Designing a minibinder against GDP-mannose pyrophosphatase

An isoleucine on a helix marks this site on GDP-mannose pyrophosphatase from Bacteroidota, with an acidic loop and a largely polar strand nearby. The binder is a 63-residue miniprotein that meets this target with two helices.

Target sequence: MFWKTLSSDYISNHIYFTARRDKCQRDDGTIVDPYFVVELPTSATALALTTDNRVIMVKQYRHPIGEVILETPGGFIDPGEDFAIGMNRELLEETGYSFQSIEPLGRVAANPGVLNNYTELFLARGGVKQQDQMLDHNEEIEVVEISIDDLKEMLLRGDIKQSLHVNCIFYALLKMGQITFNNQGITSPTT

Starting binder sequence: GPSVAETRDIFLKNALDQFFERNDFDPDDPEAFAQFQKSAAPLVKLYQKIGDDDEPFDFESLR

Predicted starting complex, target first:
């Protein structure tokens, strides 16, 4: 059921917004035109834990929704950069922490009906504060440290608004044995 | 807590192992090792800046 791309025309090639219009053909000959695609680099995010198992989160203003939201730290992976290398670099720059391990949890597509990228999900452990943040002029990021139990409560209340970060947190908590599957649904081992 | 150098070495050793496993590279492949070095060089510069260290990092120490 793959479609053929017959032509592509870029609407924008701006570094902050790359978008194209595709003309596609289905196997039965049906033309799909226009189909709009927004291009993004591979991104990455992590549930990031200090050496004493505190969670490093960030707060950012997200202009499209007009809100300050709590997020797992992350960013774009540079071209040719190994994913774990890029993740630790982003964590160091955004939070000032570096991590002993960056363990892959898988990848997800945020909006594959529009966006052509994937987001790599990680569990980062052994975090130690090494320096102050190294932010670009177009970044304003507040670092917040919370407990795993507080994170679980926030997750259940719907306080984590970024869907990619909800996915990352759930996969990380499963990997850590902090939550598990059973016949009665997802439960916390501590209660 | 662990030093900058301890954290760097632990991370880079783990990252090297993951890089070879993920790409199914031959452990003795010198081009794969060089590719890893090129990818990690910017991060190594950040660690050197934090640790106030001008000495070139010896990637062979990870093996």
């Amino acid at each position: 059921m793959f479609w053929k791309t017959l032509s592509s025309d870029y609407i924008s090639n701006h570094i902050y917004f790359t978008a194209r219009r595709d003309k596609c053909q289905r196997d039965d000959g049906t033309i799909v035109d226009p189909y709009f695609v927004v291009e993004l680099p591979t991104s990455a995010t992590a549930l990031a834990l200090t050496t004493d198992n505190r969670v490093i989160m960030v707060k950012q203003y997200r202009h499209p929704i007009g809100e300050v939201i709590l997020e797992t730290p992350g960013g774009f992976i540079d071209p040719g950069e190994d994913f774990a290398i890029g993740m630790n670099r982003e964590l160091l720059e955004e939070t000032g922490y570096s991590f002993q391990s960056i363990e892959p949890l898988g990848r997800v597509a945020a909006n594959p009906g529009v966006l052509n990228n994937y987001t790599e999900l990680f569990l980062a452990r052994g975090g130690v504060k090494q320096q102050d943040q190294m932010l670009d002029h177009n970044e304003e990021i507040e670092v917040v440290e919370i407990s795993i139990d507080d994170l679980k409560e926030m997750l259940l209340r719907g306080d984590i608004k970024q869907s990619l970060h909800v996915n990352c947190i759930f996969y990380a908590l499963l990997k850590m044995g902090q939550i598990t599957f059973n016949n009665q649904g997802i439960t916390s081992p501590t209660t | 807590g662990p030093s900058v150098a301890e954290t760097r070495d632990i991370f880079l050793k783990n990252a090297l192992d993951q890089f070879f496993e993920r790409n199914d590279f031959d452990p003795d492949d010198p081009e794969a090792f060089a590719q890893f070095q090129k990818s990690a060089a910017p991060l190594v510069k950040l660690y050197q800046k934090i640790g106030d260290d001008d000495e070139p990092f010896d990637f062979e120490s990870l093996r």

Every structure and every effect on binding described here is computed, not measured. Each trial changes the parent sequence, meaning the best design so far, and its mutations are dropped unless said to be kept.

Problem: What happens with arginine in place of Phe36 and glutamine in place of Leu43? On the binder's second helix, both original residues rest against target Ile85, and the leucine also meets target Arg89.

Solution: The variant is far less likely to bind, by the model, and has no reliable placement. Polar side chains probably make a poor cover for the hydrophobic isoleucine, though neither mutation is tested alone.

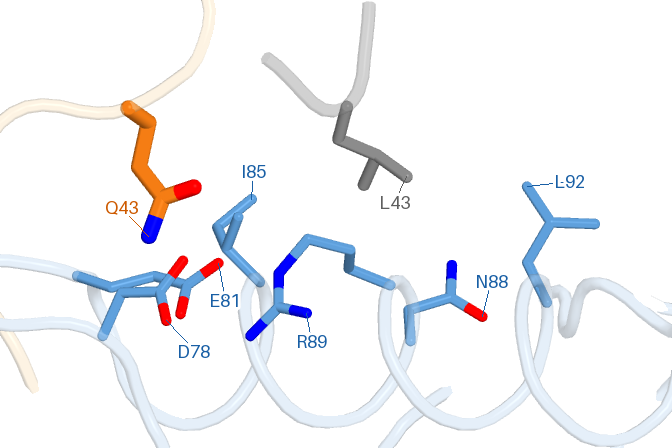
Glutamine in place of Leu43 is overlaid on the parent's pose near target Ile85 and Arg89, with the old side chain gray, the new one orange and target residues blue. Dashes in these pictures mark polar contacts in a single prediction; the text counts only contacts that most of the models share.

Problem: What about tyrosine in place of Phe11 and glutamate in place of Arg22, both on the first helix? The phenylalanine touches target Ile85, Asn88, Gln100 and Ile102, while the arginine forms a salt bridge with target Asp82.

Solution: The model rates binding less likely and settles on no clear complex. Repulsion between the glutamate and target Asp82 is a plausible cause, and the tyrosine's hydroxyl may also matter.

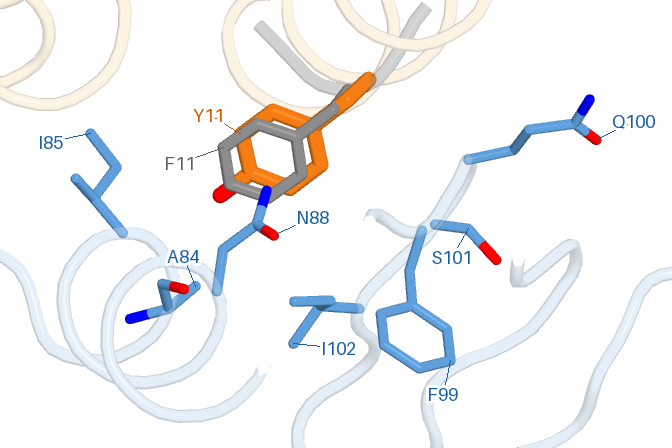
Tyrosine in place of Phe11 appears with target Ile85, Asn88 and Ile102.

Problem: How does the binder fare with isoleucine in place of Thr7 and glutamine in place of Ser39? The first-helix threonine lies against target Ser98 and Phe99, and the second-helix serine hydrogen-bonds to the backbone of target Asp82.

Solution: By the model, it is about as likely to bind as before. The isoleucine additionally reaches target Gln100 and Val128, and the glutamine bonds to the backbone of target Gly80. Binder Asn14 loses its bond to the target strand, so gains and losses may cancel.

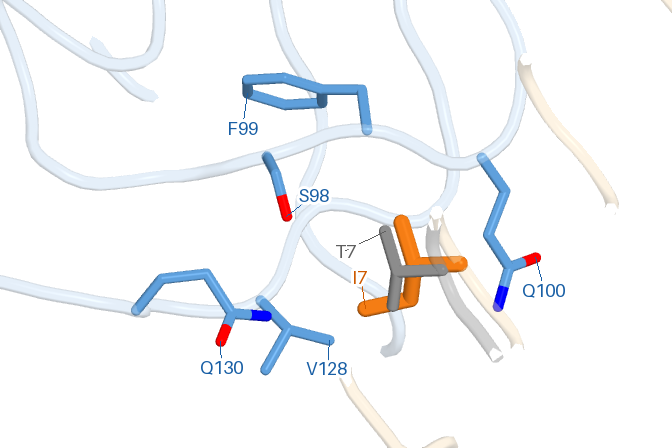
Isoleucine in place of Thr7 is shown with target Ser98, Phe99, Gln100 and Val128.

Problem: What follows from leucine in place of Pro2 and asparagine in place of Thr7? The proline, in the binder's opening loop, touches target Val128, and the threonine meets target Ser98 and Phe99.

Solution: The predicted chance of binding hardly moves. The leucine contacts target Gln100 and the asparagine hydrogen-bonds to target Ser98, apparently an even trade.

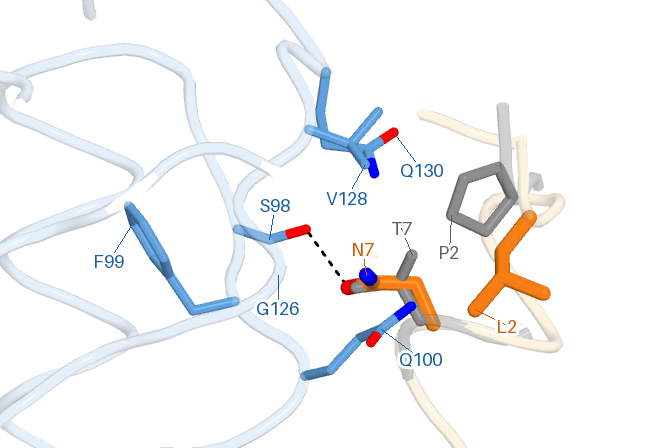
Asparagine in place of Thr7 and leucine in place of Pro2 appear with target Ser98, Gln100 and Val128.

Problem: What does glutamate in place of Phe11 do alone? The ring spans target Ile85 and Ile102, and the residue's backbone bonds to that of target Gln100.

Solution: Binding becomes far less likely in the model, which cannot place the variant with confidence. In this sequence, a charge seems unable to make up for the lost hydrophobic contact.

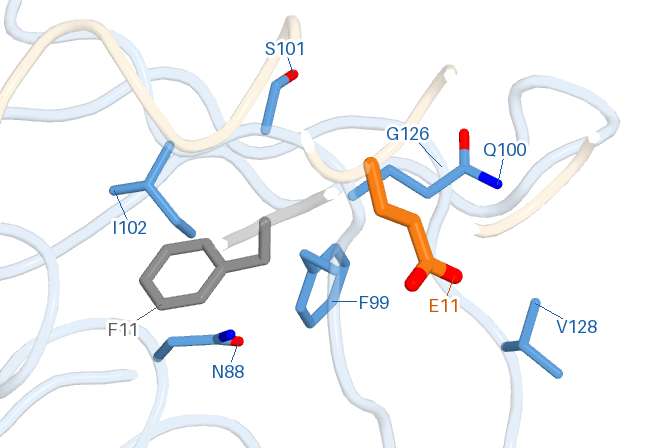
Glutamate in place of Phe11 is overlaid on the parent's pose near target Asn88, Gln100 and Ile102.

Problem: What comes of phenylalanine in place of Tyr47? This second-helix tyrosine hydrogen-bonds to target Asn88 and leans on target Ser98.

Solution: The model finds the two versions about equally likely to bind. The ring still meets target Ser98 but the hydrogen bond is gone, suggesting that the hydroxyl adds little here.

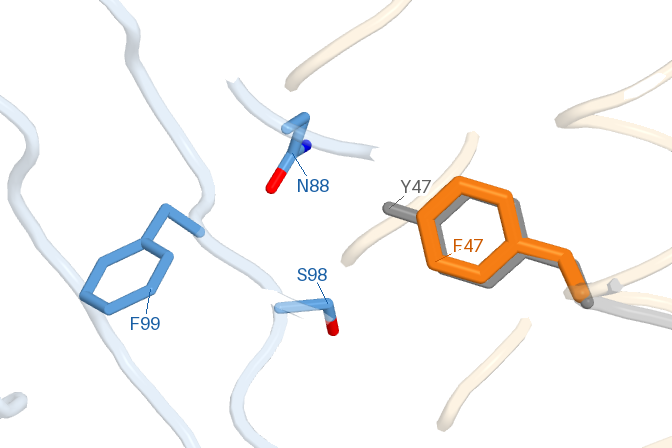
Phenylalanine in place of Tyr47 is drawn with target Asn88, Ser98 and Phe99.

Problem: What if the binder has tyrosine in place of Gln18 and aspartate in place of Ala40? The first-helix glutamine bonds to the backbone of target Ile102, and the second-helix alanine grazes target Ile85.

Solution: This design is much less likely to bind, by the model, and no dependable complex emerges. A charge beside target Ile85 could be responsible, as could the tyrosine's bulk.

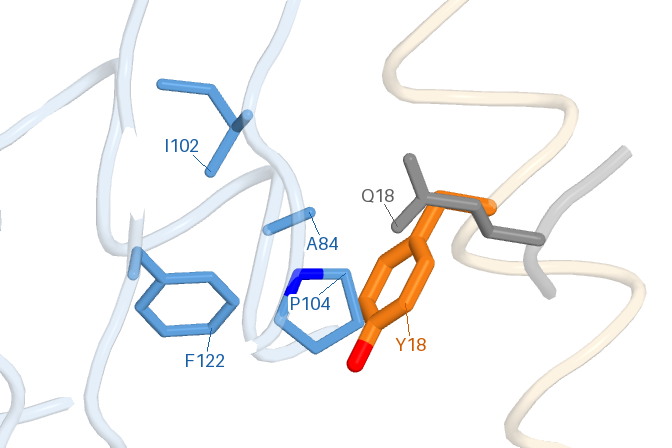
Tyrosine in place of Gln18 is overlaid on the parent's pose near target Ile102 and Pro104.

Problem: How do asparagine in place of Thr7, glutamate in place of Phe11 and leucine in place of Gln18 act together? The original residues line the target strand from Ser98 to Ile102.

Solution: The model makes this variant far more likely to bind, and it becomes the parent sequence. Binder Asn7 meets target Gln130, the glutamate hydrogen-bonds to the backbone of target Phe99, and the leucine covers target Ile102 and Pro104. Elsewhere, binder Ala15 gains contact with target Ile85, and binder Asn14 moves its bond from the backbone of target Gln100 to that of Ile102. Since the glutamate alone is harmful, its effect depends on its neighbours. Perhaps the leucine supplies a replacement hydrophobic anchor that lets the helix settle differently.

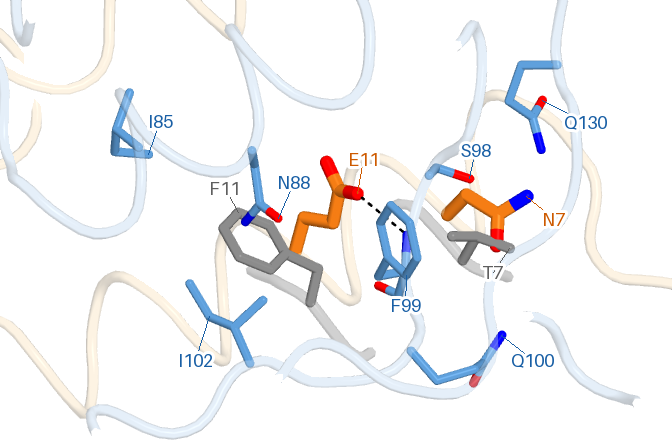
Glutamate in place of Phe11 and asparagine in place of Thr7 appear with target Asn88, Phe99 and Gln130.

Problem: What results from leucine in place of Phe19 and isoleucine in place of Leu43? The first-helix phenylalanine touches target Asp82, and binder Leu43 sits against target Ile85, Asn88 and Arg89.

Solution: The computed likelihood of binding falls sharply, leaving no trustworthy arrangement. Both mutations stay hydrophobic, so shape probably matters at one or both positions.

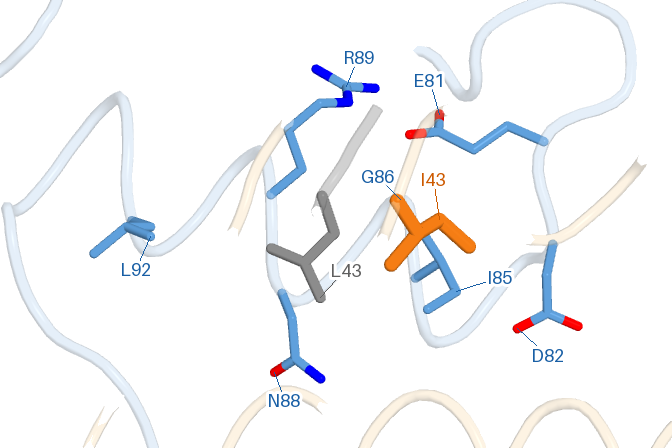
Isoleucine in place of Leu43 is overlaid on the parent's pose near target Ile85, Asn88 and Arg89.

Problem: What is the effect of aspartate in place of Glu11? The glutamate contacts target Asn88 and Ser98 and bonds to the backbone of target Phe99.

Solution: The variant is far less likely to bind, by the model, and its position is uncertain. Aspartate keeps the charge but is one carbon shorter, so it may not reach the target backbone.

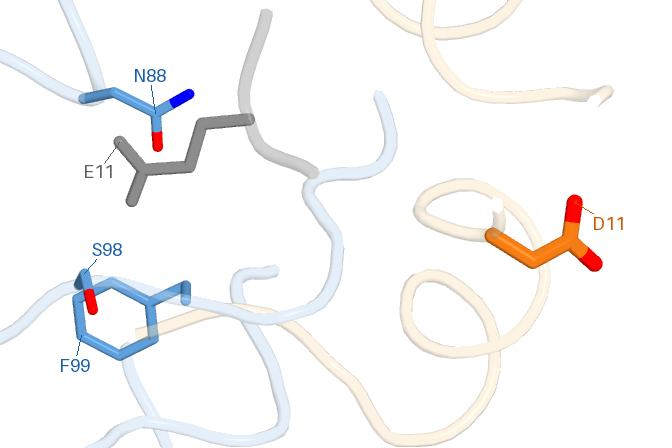
Aspartate in place of Glu11 is overlaid on the parent's pose near target Asn88, Ser98 and Phe99.

Problem: How does arginine in place of Ser39 fare? The serine now touches target Glu81 and Asp82, sharing a backbone-to-backbone hydrogen bond with the latter.

Solution: Binding is more likely, by the model, and the mutation joins the parent sequence. The arginine keeps that backbone bond and lies against target Asp82. Binder Asn7 gains a bond to target Gln130, while binder Asn14 loses its bond to target Ile102. Positive charge plausibly suits the acidic loop, although no new salt bridge appears.

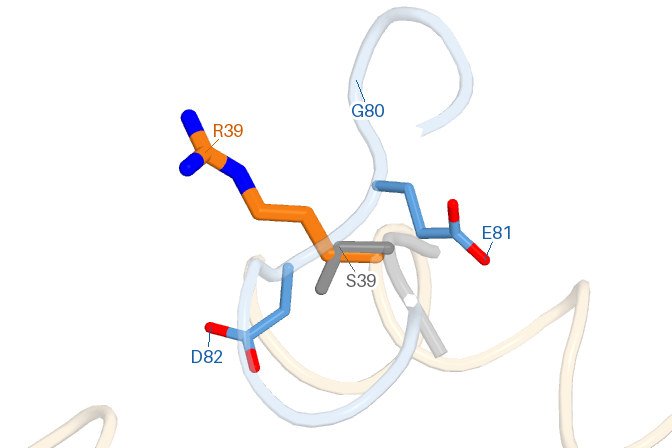
Arginine in place of Ser39 is shown with target Gly80, Glu81 and Asp82.

Problem: What about glutamate in place of Pro2 and serine in place of Asn7? The proline only brushes target Gln130, whereas the asparagine hydrogen-bonds to it and touches target Ser98.

Solution: The model judges binding much less likely and offers no firm placement. Serine may be too short to keep the asparagine's contacts, but the added charge cannot be excluded as a cause.

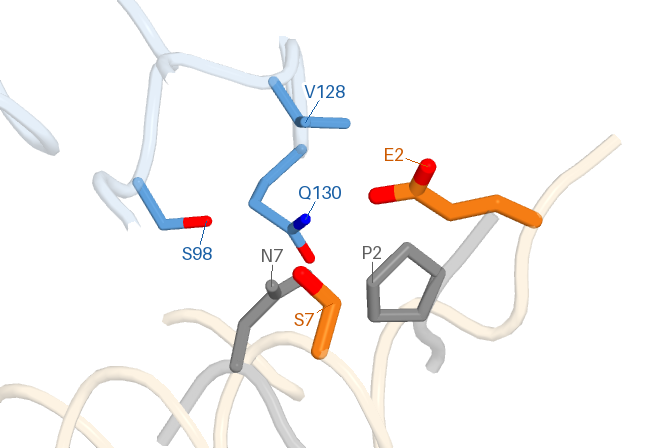
Serine in place of Asn7 and glutamate in place of Pro2 are overlaid on the parent's pose near target Ser98 and Gln130.

Problem: What happens with glutamine in place of Asn7 and phenylalanine in place of Glu11? The current residues bond to target Gln130 and the backbone of target Phe99, respectively.

Solution: The pair leaves the design far less likely to bind in the model. The glutamine bonds to target Ser98, Gln100 and Gly126, and the ring returns to target Ile85 and Ile102. However, binder Ala15 leaves target Ile85, and binder Arg22 and Arg39 lose their salt bridge and backbone bond to target Asp82. The local gains seem to cost the binder its hold on the acidic loop.

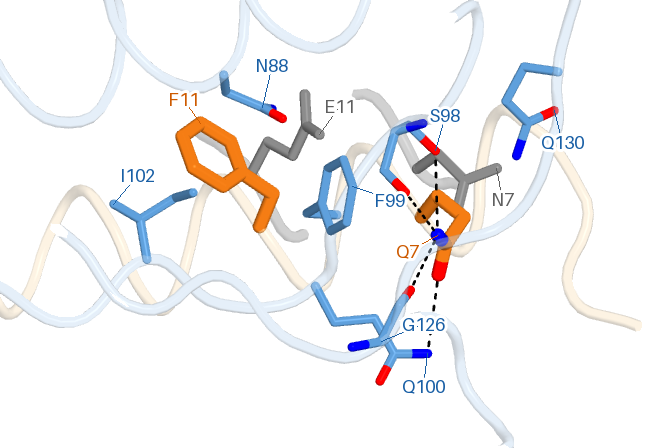
Glutamine in place of Asn7 and phenylalanine in place of Glu11 appear with target Ser98, Gln100 and Ile102.

Problem: What follows from methionine in place of Leu18 and serine in place of Pro42? The leucine covers target Ile102 and Pro104, and the second-helix proline meets target Glu81.

Solution: Predicted binding becomes far less likely, with no well-defined complex. Both replacements are more flexible, and either might loosen the fit.

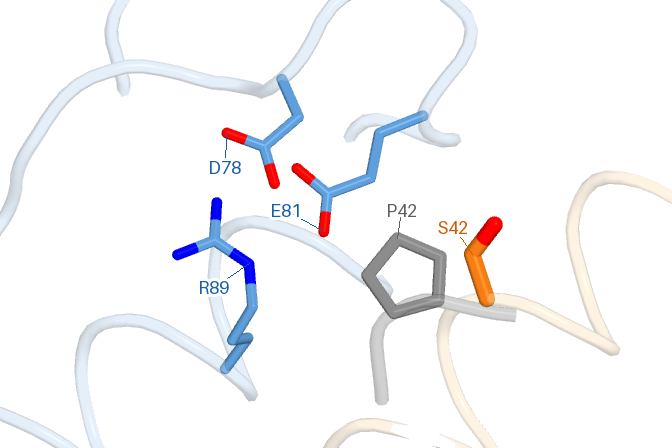
Serine in place of Pro42 is overlaid on the parent's pose near target Asp78, Glu81 and Arg89.

Problem: What do leucine in place of Val4 and tyrosine in place of Phe25 change? The first-helix valine skims target Gln130, and the phenylalanine, in a loop, makes no lasting target contact.

Solution: This variant is more likely to bind, by the model, and both mutations enter the parent sequence. Neither new residue engages the target more than the old one, so the contacts do not explain the gain.

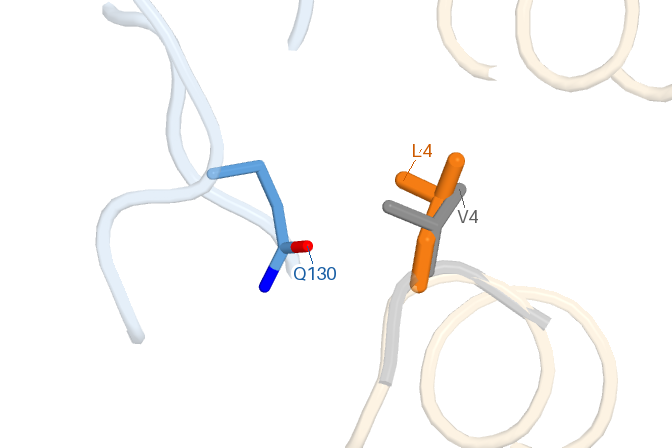
Leucine in place of Val4 is drawn with target Gln130.

Problem: What does serine in place of Arg22 do? The arginine forms a salt bridge with target Asp82.

Solution: The modelled chance of binding drops steeply, and no convincing placement remains. Serine lacks both the charge and the reach, which suggests that the salt bridge is important.

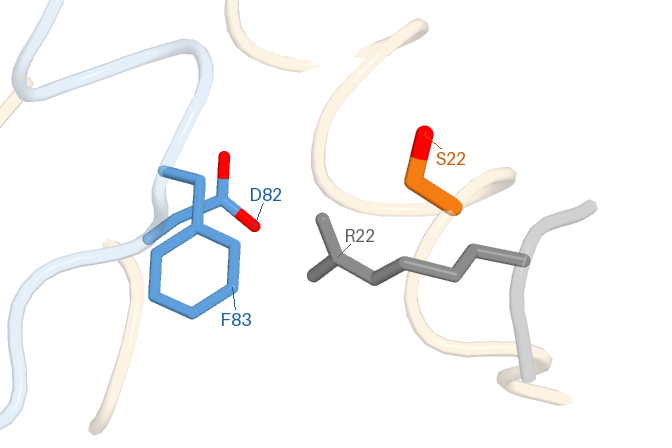
Serine in place of Arg22 is overlaid on the parent's pose near target Asp82 and Phe83.

Problem: How does the binder respond to valine in place of Ala15 and alanine in place of Ile50? Binder Ala15 touches target Ile85, and the second-helix isoleucine meets target Leu92, Gln131 and Met134.

Solution: It is much less likely to bind, by the model, which leaves its orientation unresolved. Valine may crowd a tight spot, alanine may leave a gap, or both.

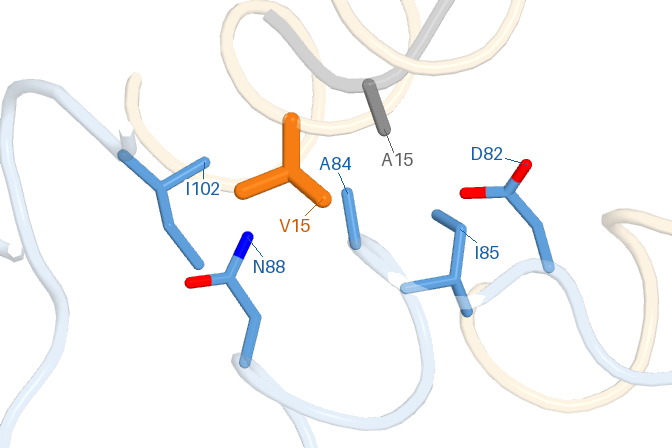
Valine in place of Ala15 is overlaid on the parent's pose near target Ala84, Ile85 and Asn88.

Problem: What comes of leucine in place of Arg39 and phenylalanine in place of Ile50? The arginine lies against target Asp82, and the isoleucine against target Leu92, Gln131 and Met134.

Solution: By the model, binding is far less likely, and the complex is uncertain. Lost charge beside the acidic loop or an oversized ring could each account for this.

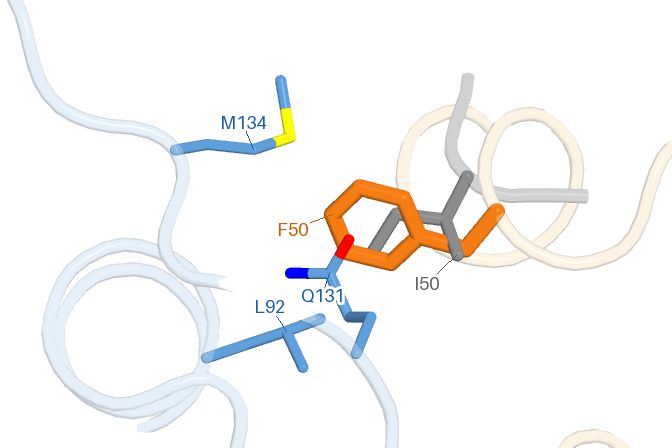
Phenylalanine in place of Ile50 is shown with target Leu92, Gln131 and Met134.

The best design overall has leucine in place of Val4, asparagine in place of Thr7, glutamate in place of Phe11, leucine in place of Gln18, tyrosine in place of Phe25 and arginine in place of Ser39. By the model, it is far more likely to bind than the starting design, and its interface is predicted with confidence.

Final binder sequence: GPSLAENRDIELKNALDLFFERNDYDPDDPEAFAQFQKRAAPLVKLYQKIGDDDEPFDFESLR

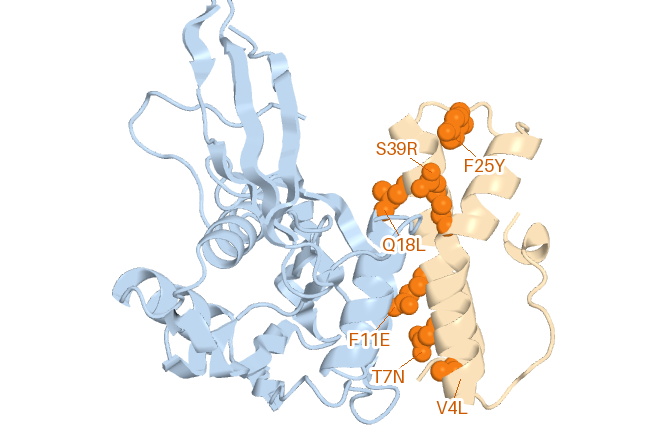
The whole final complex shows the target in pale blue and the binder in pale orange, with side chains that differ from the start as orange spheres.

The predictions favor a close hydrophobic fit around target Ile85, supplied by binder Ala15, Phe36, Ala40 and Leu43. Aliphatic side chains extend it, with binder Leu18 on target Pro104 and binder Leu46 and Ile50 on target Leu92 and Met134. At the acidic loop, they favor arginine at binder positions 22 and 39, the first forming a salt bridge with target Asp82. Along the target strand, they favor binder Glu11 bonding to the backbone of target Phe99, when accompanied by binder Asn7 and Leu18.

The clearest predicted risks are shortening binder Glu11, introducing it without its companions, and removing the charge and reach of binder Arg22. Paired mutations also argue, less directly, against polar or reshaped side chains around target Ile85 and against a much smaller or larger residue at binder position 50.